Side-chain replacements in a minibinder against a DUF6922 domain-containing protein

The target was a DUF6922 domain-containing protein from the Patescibacteria group: MLPASLRPLFWSYEFEKLNLEKDGPLIIRQVINYGRWEDWKWLLKNYGRGKVKKTIQATPASGFRPQALKLITLLLGAAEPKYASRSTR

The starting design was a minibinder of 67 residues: SPPSEEEEEELEMTMAAYRRMKKIYERARRQRGSKKKILSEDEEEAAARMLEKMKEFIKRMKRKMAQ

Here is the predicted structure of the unmutated complex.
């Protein structure tokens, strides 16, 4: 199910038992933290920007390496529209 | 040999990510030594490494598409 190239990112887990849907938050976290650009491309293609963003928001920031979190957040977009679009209704 | 639809999509995604990350990186470099910097030193270095990998992928894919 998961591409074999991702195996090194899951060194402390049973890679063959990882499920793309059930283990989505774990997979997203590990790929963001330790993946290369090739792995990030797969992540965004497989889950989509929306699900990746929602998972990041639902994960404590301490679950990410600071540099990785910063970069993935920047690649996904500046941030969700919020106070900058507050007058849009 | 022409690229697959998946390869074209990956190229397009990487080019968009490259342009976005490069813009942010160049902005951060202009703020070096400023209290208003948008990236830490470690984050700038990580961005530079990522930009190099994106650039390598783009060059490789464009070379493949030219064949």
């Amino acid at each position: 199910m998961l591409p074999a190239s991702l195996r090194p990112l899951f060194w402390s887990y049973e890679f063959e038992k990882l499920n793309l849907e059930k283990d989505g938050p774990l997979i997203i976290r590990q790929v963001i933290n330790y993946g290369r650009w090739e792995d990030w491309k797969w992540l965004l293609k497989n889950y989509g920007r929306g699900k990746v963003k929602k998972t990041i928001q639902a994960t404590p920031a301490s679950g990410f390496r600071p540099q990785a979190l910063k970069l993935i957040t920047l690649l996904l977009g500046a941030a969700e529209p919020k106070y900058a679009s507050r007058s849009t209704r | 040999s022409p690229p697959s639809e998946e390869e074209e999509e990956e190229l397009e995604m990487t080019m968009a990510a490259y342009r976005r990350m490069k813009k942010i990186y160049e902005r951060a470099r202009r703020q070096r030594g400023s209290k208003k910097k948008i990236l830490s030193e470690d984050e700038e270095e990580a961005a530079a490494r990522m930009l190099e990998k994106m650039k390598e992928f783009i060059k490789r894919m464009k070379r493949k598409m030219a064949q």

The site on the target was mostly helical. Trp37, Trp40, Leu44, Leu71, Leu74 and Leu75 supplied its hydrophobic surface, and Arg36, Glu38, Lys41, Lys45, Gln67 and Lys70 its polar groups. The binder met it with two helices and the loop between them.

Nothing here was measured, and every structure and outcome was a computed prediction. Each variant was made from and compared with the reference, meaning the best design so far, and all replacements were in the binder.

1. T14S removed a methyl group from Thr14 in the first helix, which lay against the target's Trp37 and hydrogen-bonded to it. The replacement was expected to hurt. The variant could not be placed on the target with confidence. Since serine kept the hydroxyl, the methyl probably mattered, either for packing or for orienting that hydroxyl.

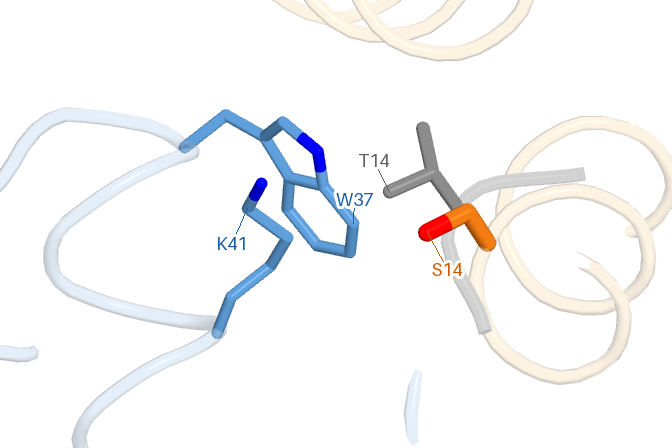
T14S beside target Trp37 and Lys41, with the old side chain in gray, the new one in orange and the target's residues in blue. Only one of the repeated predictions is pictured each time, with dashes for its possible hydrogen bonds; the description keeps to bonds found in a majority of the models.

2. I24V shortened Ile24, a first-helix residue resting on the target's Leu74. This was expected to hurt, and no reliable binding arrangement emerged. Valine kept the branched shape but may have fitted the leucine less closely.

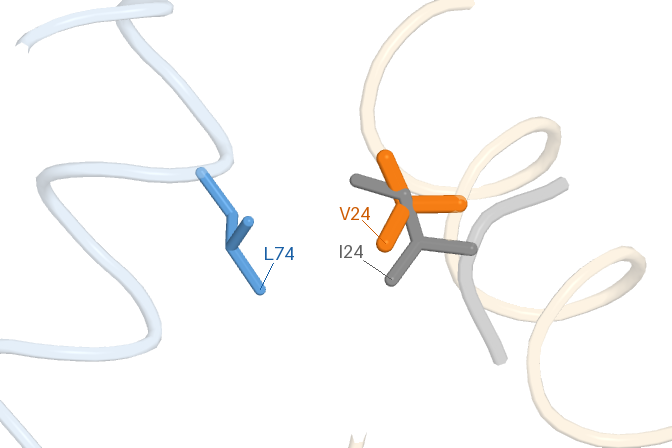
I24V next to target Leu74.

3. R20F/L39Y introduced two aromatic rings. Arg20 in the first helix had hydrogen-bonded to the backbone of target Leu74 and touched Leu75, while Leu39 in the loop lay against target Lys70. The pair was expected to hurt badly, leaving the binder's placement uncertain. Phenylalanine could not supply arginine's hydrogen bond, but this variant alone could not assign the loss to either replacement.

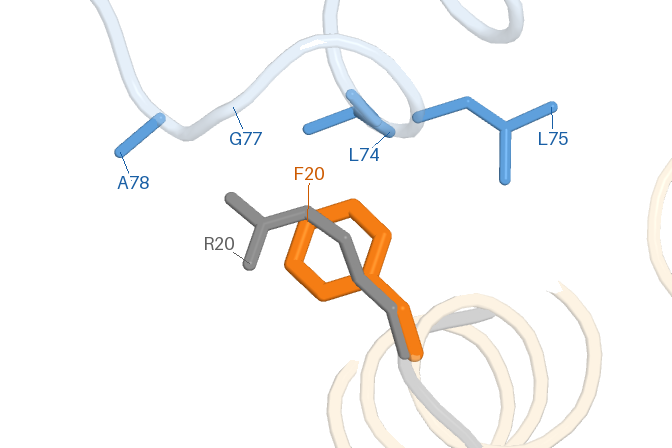
R20F, overlaid on the earlier design's pose, with target Leu74, Leu75, Gly77 and Ala78.

4. F57L put a smaller, aliphatic side chain in place of Phe57, which reached from the second helix to the target's Lys41. Leucine was expected to hurt. Without a dependable model of the complex, one possible reading was that it gave up the ring's packing and offered the charged surroundings nothing in return.

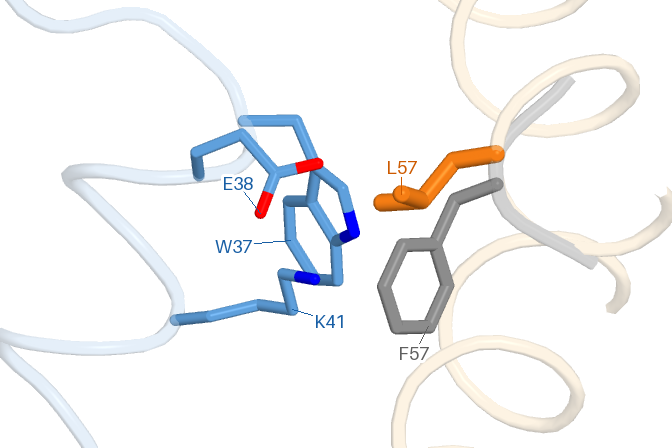
F57L, overlaid on the earlier design's pose, with target Trp37, Glu38 and Lys41.

5. A47Y enlarged Ala47 in the second helix, which only grazed the target's Leu71. The change was expected to hurt, and the new contacts could not be established. The slight contact made by alanine may not have meant that there was room for a ring.

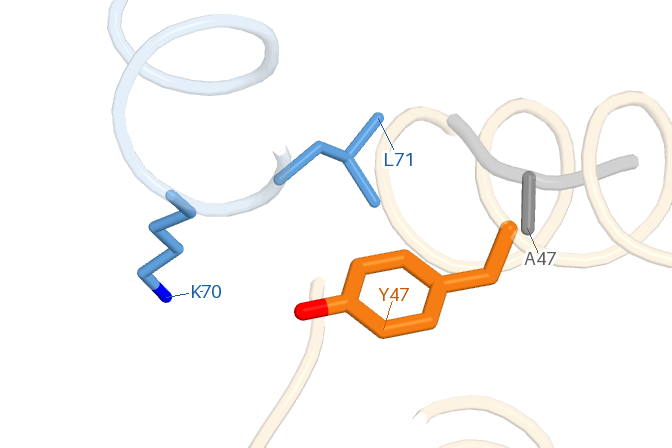
A47Y near target Lys70 and Leu71.

6. I24Y placed an aromatic residue where Ile24 met the target's Leu74. It was expected to hurt, and gave no trustworthy complex. With both a smaller and a larger residue faring worse, the position appeared to suit isoleucine's size and shape.

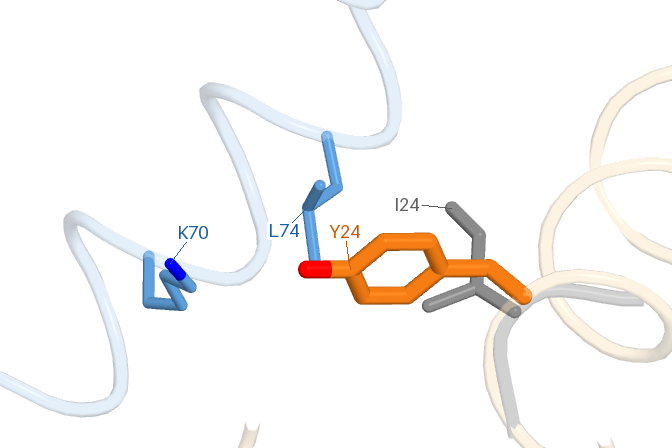
I24Y, overlaid on the earlier design's pose, with target Lys70 and Leu74.

7. L39I/A46Y altered the branching of the loop leucine on target Lys70 and enlarged Ala46, a second-helix residue that brushed target Gln67 and Leu71. Together they were expected to hurt severely. The binder had no well-defined position on the target. Crowding by the tyrosine or a poorer fit of the loop could have been responsible, and the two were not separated.

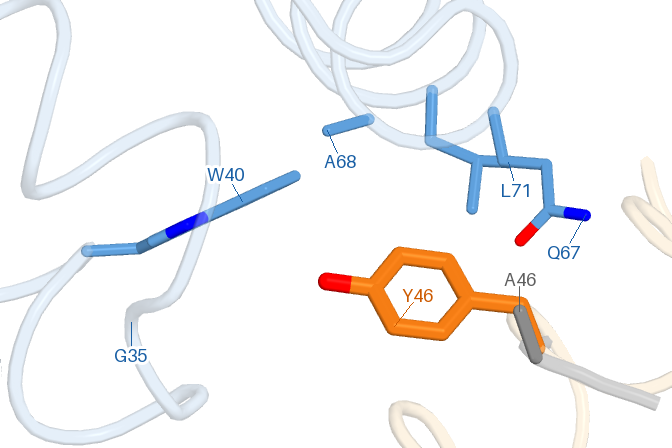
A46Y among target Gly35, Trp40, Gln67, Ala68 and Leu71.

8. F57M exchanged the ring lying on the target's Lys41 for a flexible thioether chain. Methionine was expected to hurt, and its contacts remained unresolved. As with leucine, a different nonpolar group seemed a poor trade beside this charged part of the target.

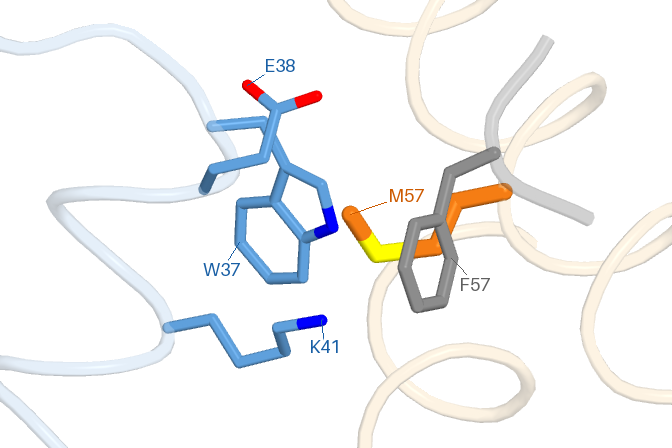
F57M with target Trp37, Glu38 and Lys41.

9. E6R/L39Y reversed the charge of Glu6 in the first helix, which touched target Lys45 and formed a salt bridge with it, and replaced the loop leucine on target Lys70. This combination was expected to hurt greatly. No convincing complex was obtained. Arginine might have repelled Lys45, but the tyrosine, shared with variant 3, was also a suspect.

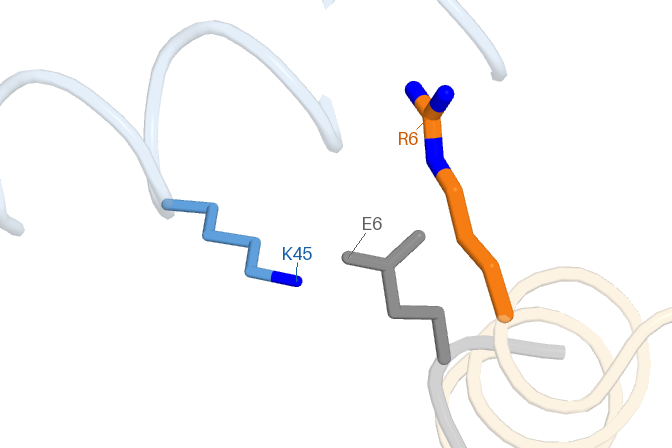
E6R beside target Lys45.

10. A17T added a hydroxyl and a methyl to Ala17, which sat against the target's Trp37 from the first helix. Small as it was, the addition was expected to hurt badly, and the binding arrangement became uncertain. The space against the indole was plausibly too tight for a branched residue, and threonine's lower helix propensity may have contributed.

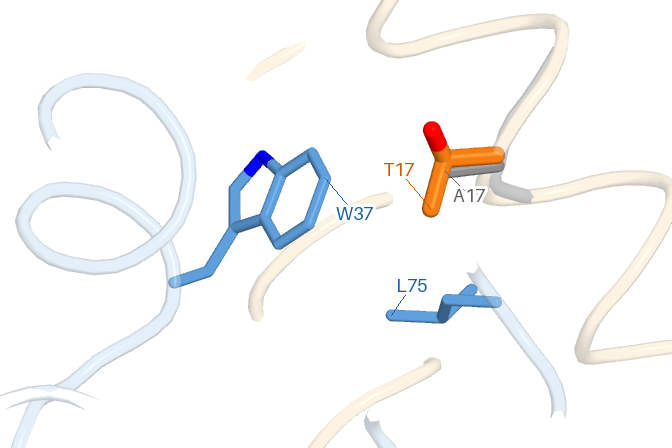
A17T, overlaid on the earlier design's pose, with target Trp37 and Leu75.

11. F57S put a small polar residue where Phe57 lay on the target's Lys41. Serine was expected to help, and this variant became the reference. Ser57 hydrogen-bonded to target Glu38 and Lys41. Elsewhere, the binder's Glu10 came to rest on Lys41, while its Met13 lost contact with target Leu44 and its Thr14 lost the hydrogen bond to target Trp37. The likely advantage was a hydroxyl able to engage charged groups, which phenylalanine, leucine and methionine all lacked.

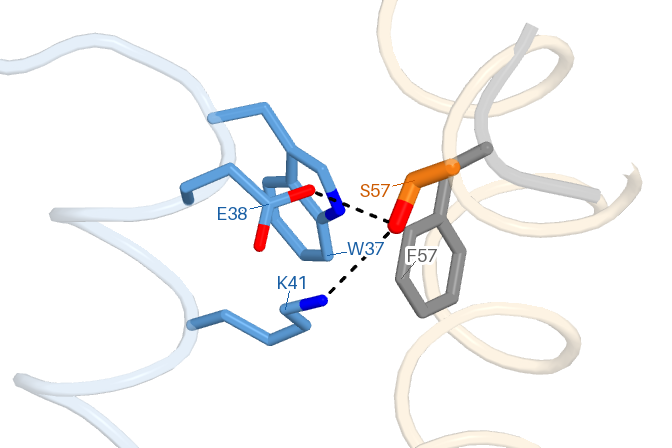
F57S with target Trp37, Glu38 and Lys41.

12. L39M, made with Ser57 in place, substituted an unbranched chain for the loop leucine touching target Lys70. It was expected to hurt severely, with no reliable placement of the binder. Hydrophobicity alone was apparently insufficient here, although the contact with Lys70 did not readily explain so large an effect.

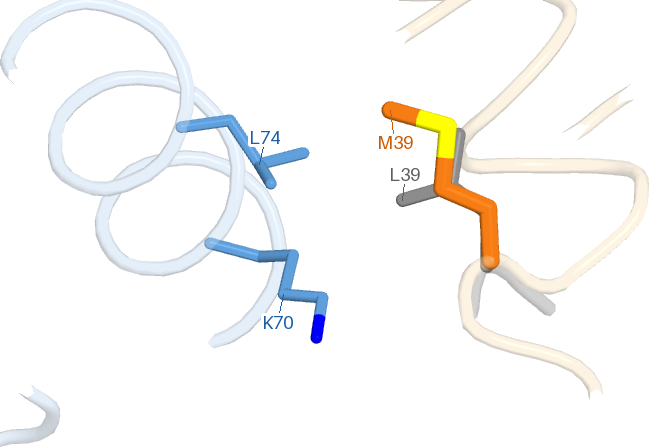
L39M near target Lys70 and Leu74.

13. E10S removed a charge from the first helix. Glu10 lay against the target's Lys41 and formed a salt bridge with it, but also sat close to the like charge of target Glu38. The replacement was expected to help, making E10S/F57S the reference. Ser10 hydrogen-bonded to Lys41, and Ser57 ceased to do so. The binder's Met13 regained target Leu44, and Thr14 recovered its hydrogen bond to target Trp37. Relief of the repulsion, with a polar link to the lysine retained, probably outweighed the lost salt bridge.

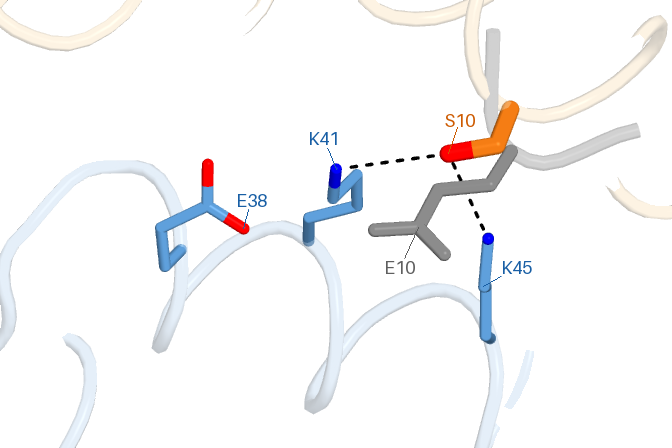
E10S with target Glu38, Lys41 and Lys45.

14. L39Y, this time alone, replaced the loop leucine resting on target Lys70. Tyrosine was expected to hurt greatly, and the complex could not be modelled confidently. It might therefore have accounted for the losses in variants 3 and 9, though those were made from an earlier reference, and the effects of R20F and E6R stayed unknown. Every variant lacking Leu39 had fared much worse, perhaps because leucine's particular shape helped to seat the loop.

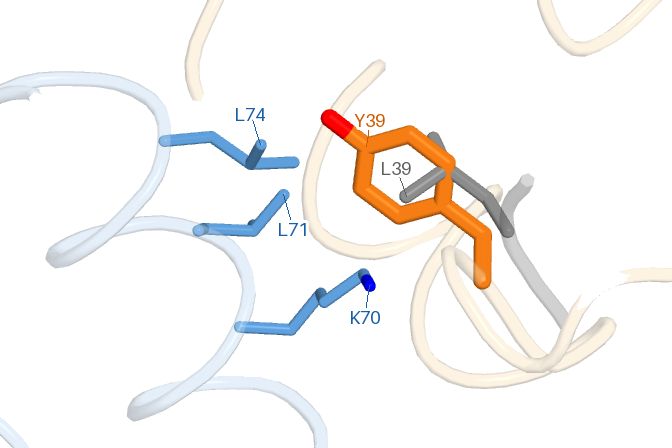
L39Y, overlaid on the earlier design's pose, with target Lys70, Leu71 and Leu74.

15. E41P/K53Q changed two residues of the binder's second helix. Glu41, near its beginning, had no consistent contact with the target, and Lys53 only skimmed target Trp37. The pair was expected to help greatly, and both replacements joined the reference. Gln53 lay against target Arg36 and hydrogen-bonded to the backbone of Trp37, whereas Pro41 made no lasting contact. A neutral amide may have approached the arginine more easily than lysine could, and proline may have steadied the start of the helix. Neither was tried alone, so the credit could not be divided.

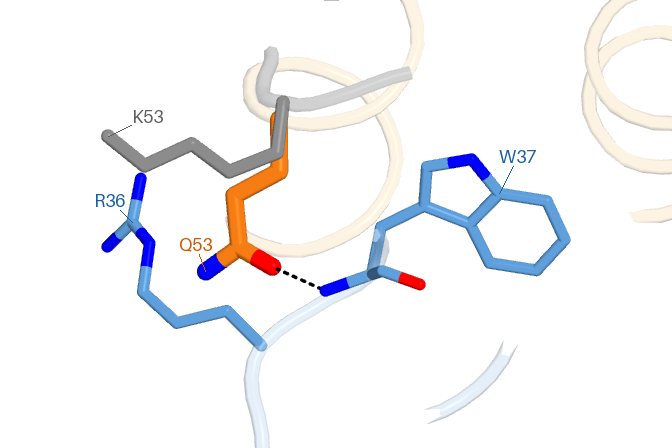
K53Q beside target Arg36 and Trp37.

16. M13L introduced a shorter, branched chain at Met13, which stretched from the first helix across target Lys41, Leu44 and Lys45. It was expected to make little difference, and the reference was kept. Leu13 retained only the contact with Lys41, suggesting that methionine's further reach was not essential.

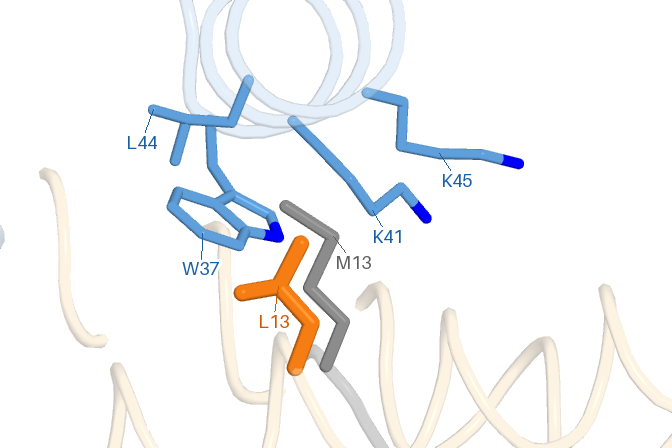
M13L with target Trp37, Lys41, Leu44 and Lys45.

The best design overall was variant 15, carrying E10S/E41P/K53Q/F57S. It was predicted to be far better than the starting design, and its interface was modelled with confidence. Its sequence was: SPPSEEEEESLEMTMAAYRRMKKIYERARRQRGSKKKILSPDEEEAAARMLEQMKESIKRMKRKMAQ

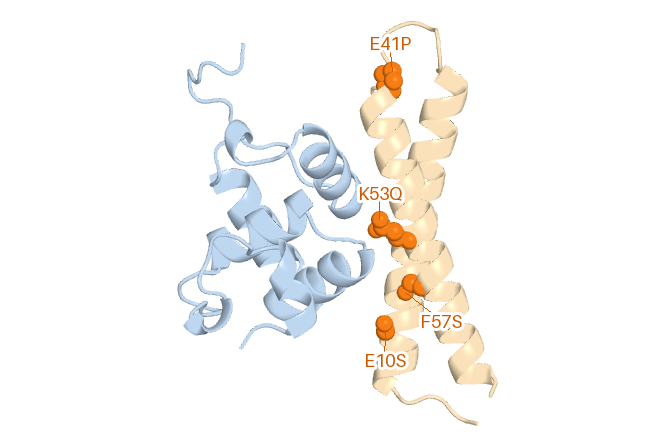
The whole final complex, with the target in pale blue, the binder in pale orange and the side chains that differ from the start as orange spheres.

Taken together, the predictions favored a closely fitted hydrophobic center. The binder's Thr14, Ala17, Met50 and Met54 gathered around target Trp37, with Met50 also reaching Trp40, while its Arg20, Met21, Ile24 and Ala47 covered target Leu71, Leu74 and Leu75. Among the residues tried, the preferences were for threonine at 14, a small alanine at 17 and 47, isoleucine at 24 and, especially, leucine at 39 against target Lys70. Position 13 accepted either methionine or leucine. Met21, Met50 and Met54 were never varied, nor were Asp42 and Glu43 against target Gln67, so their roles rested on modelled contacts alone.

Facing the target's charged Arg36, Glu38 and Lys41, the predictions favored neutral side chains able to hydrogen-bond: serine at binder positions 10 and 57, and glutamine at 53 in company with proline at 41. They argued against adding bulk at the interface alanines, trimming or reshaping the fitted residues at 14, 24 and 39, keeping a nonpolar side chain at 57, and placing an acid at 10 beside the target's Glu38.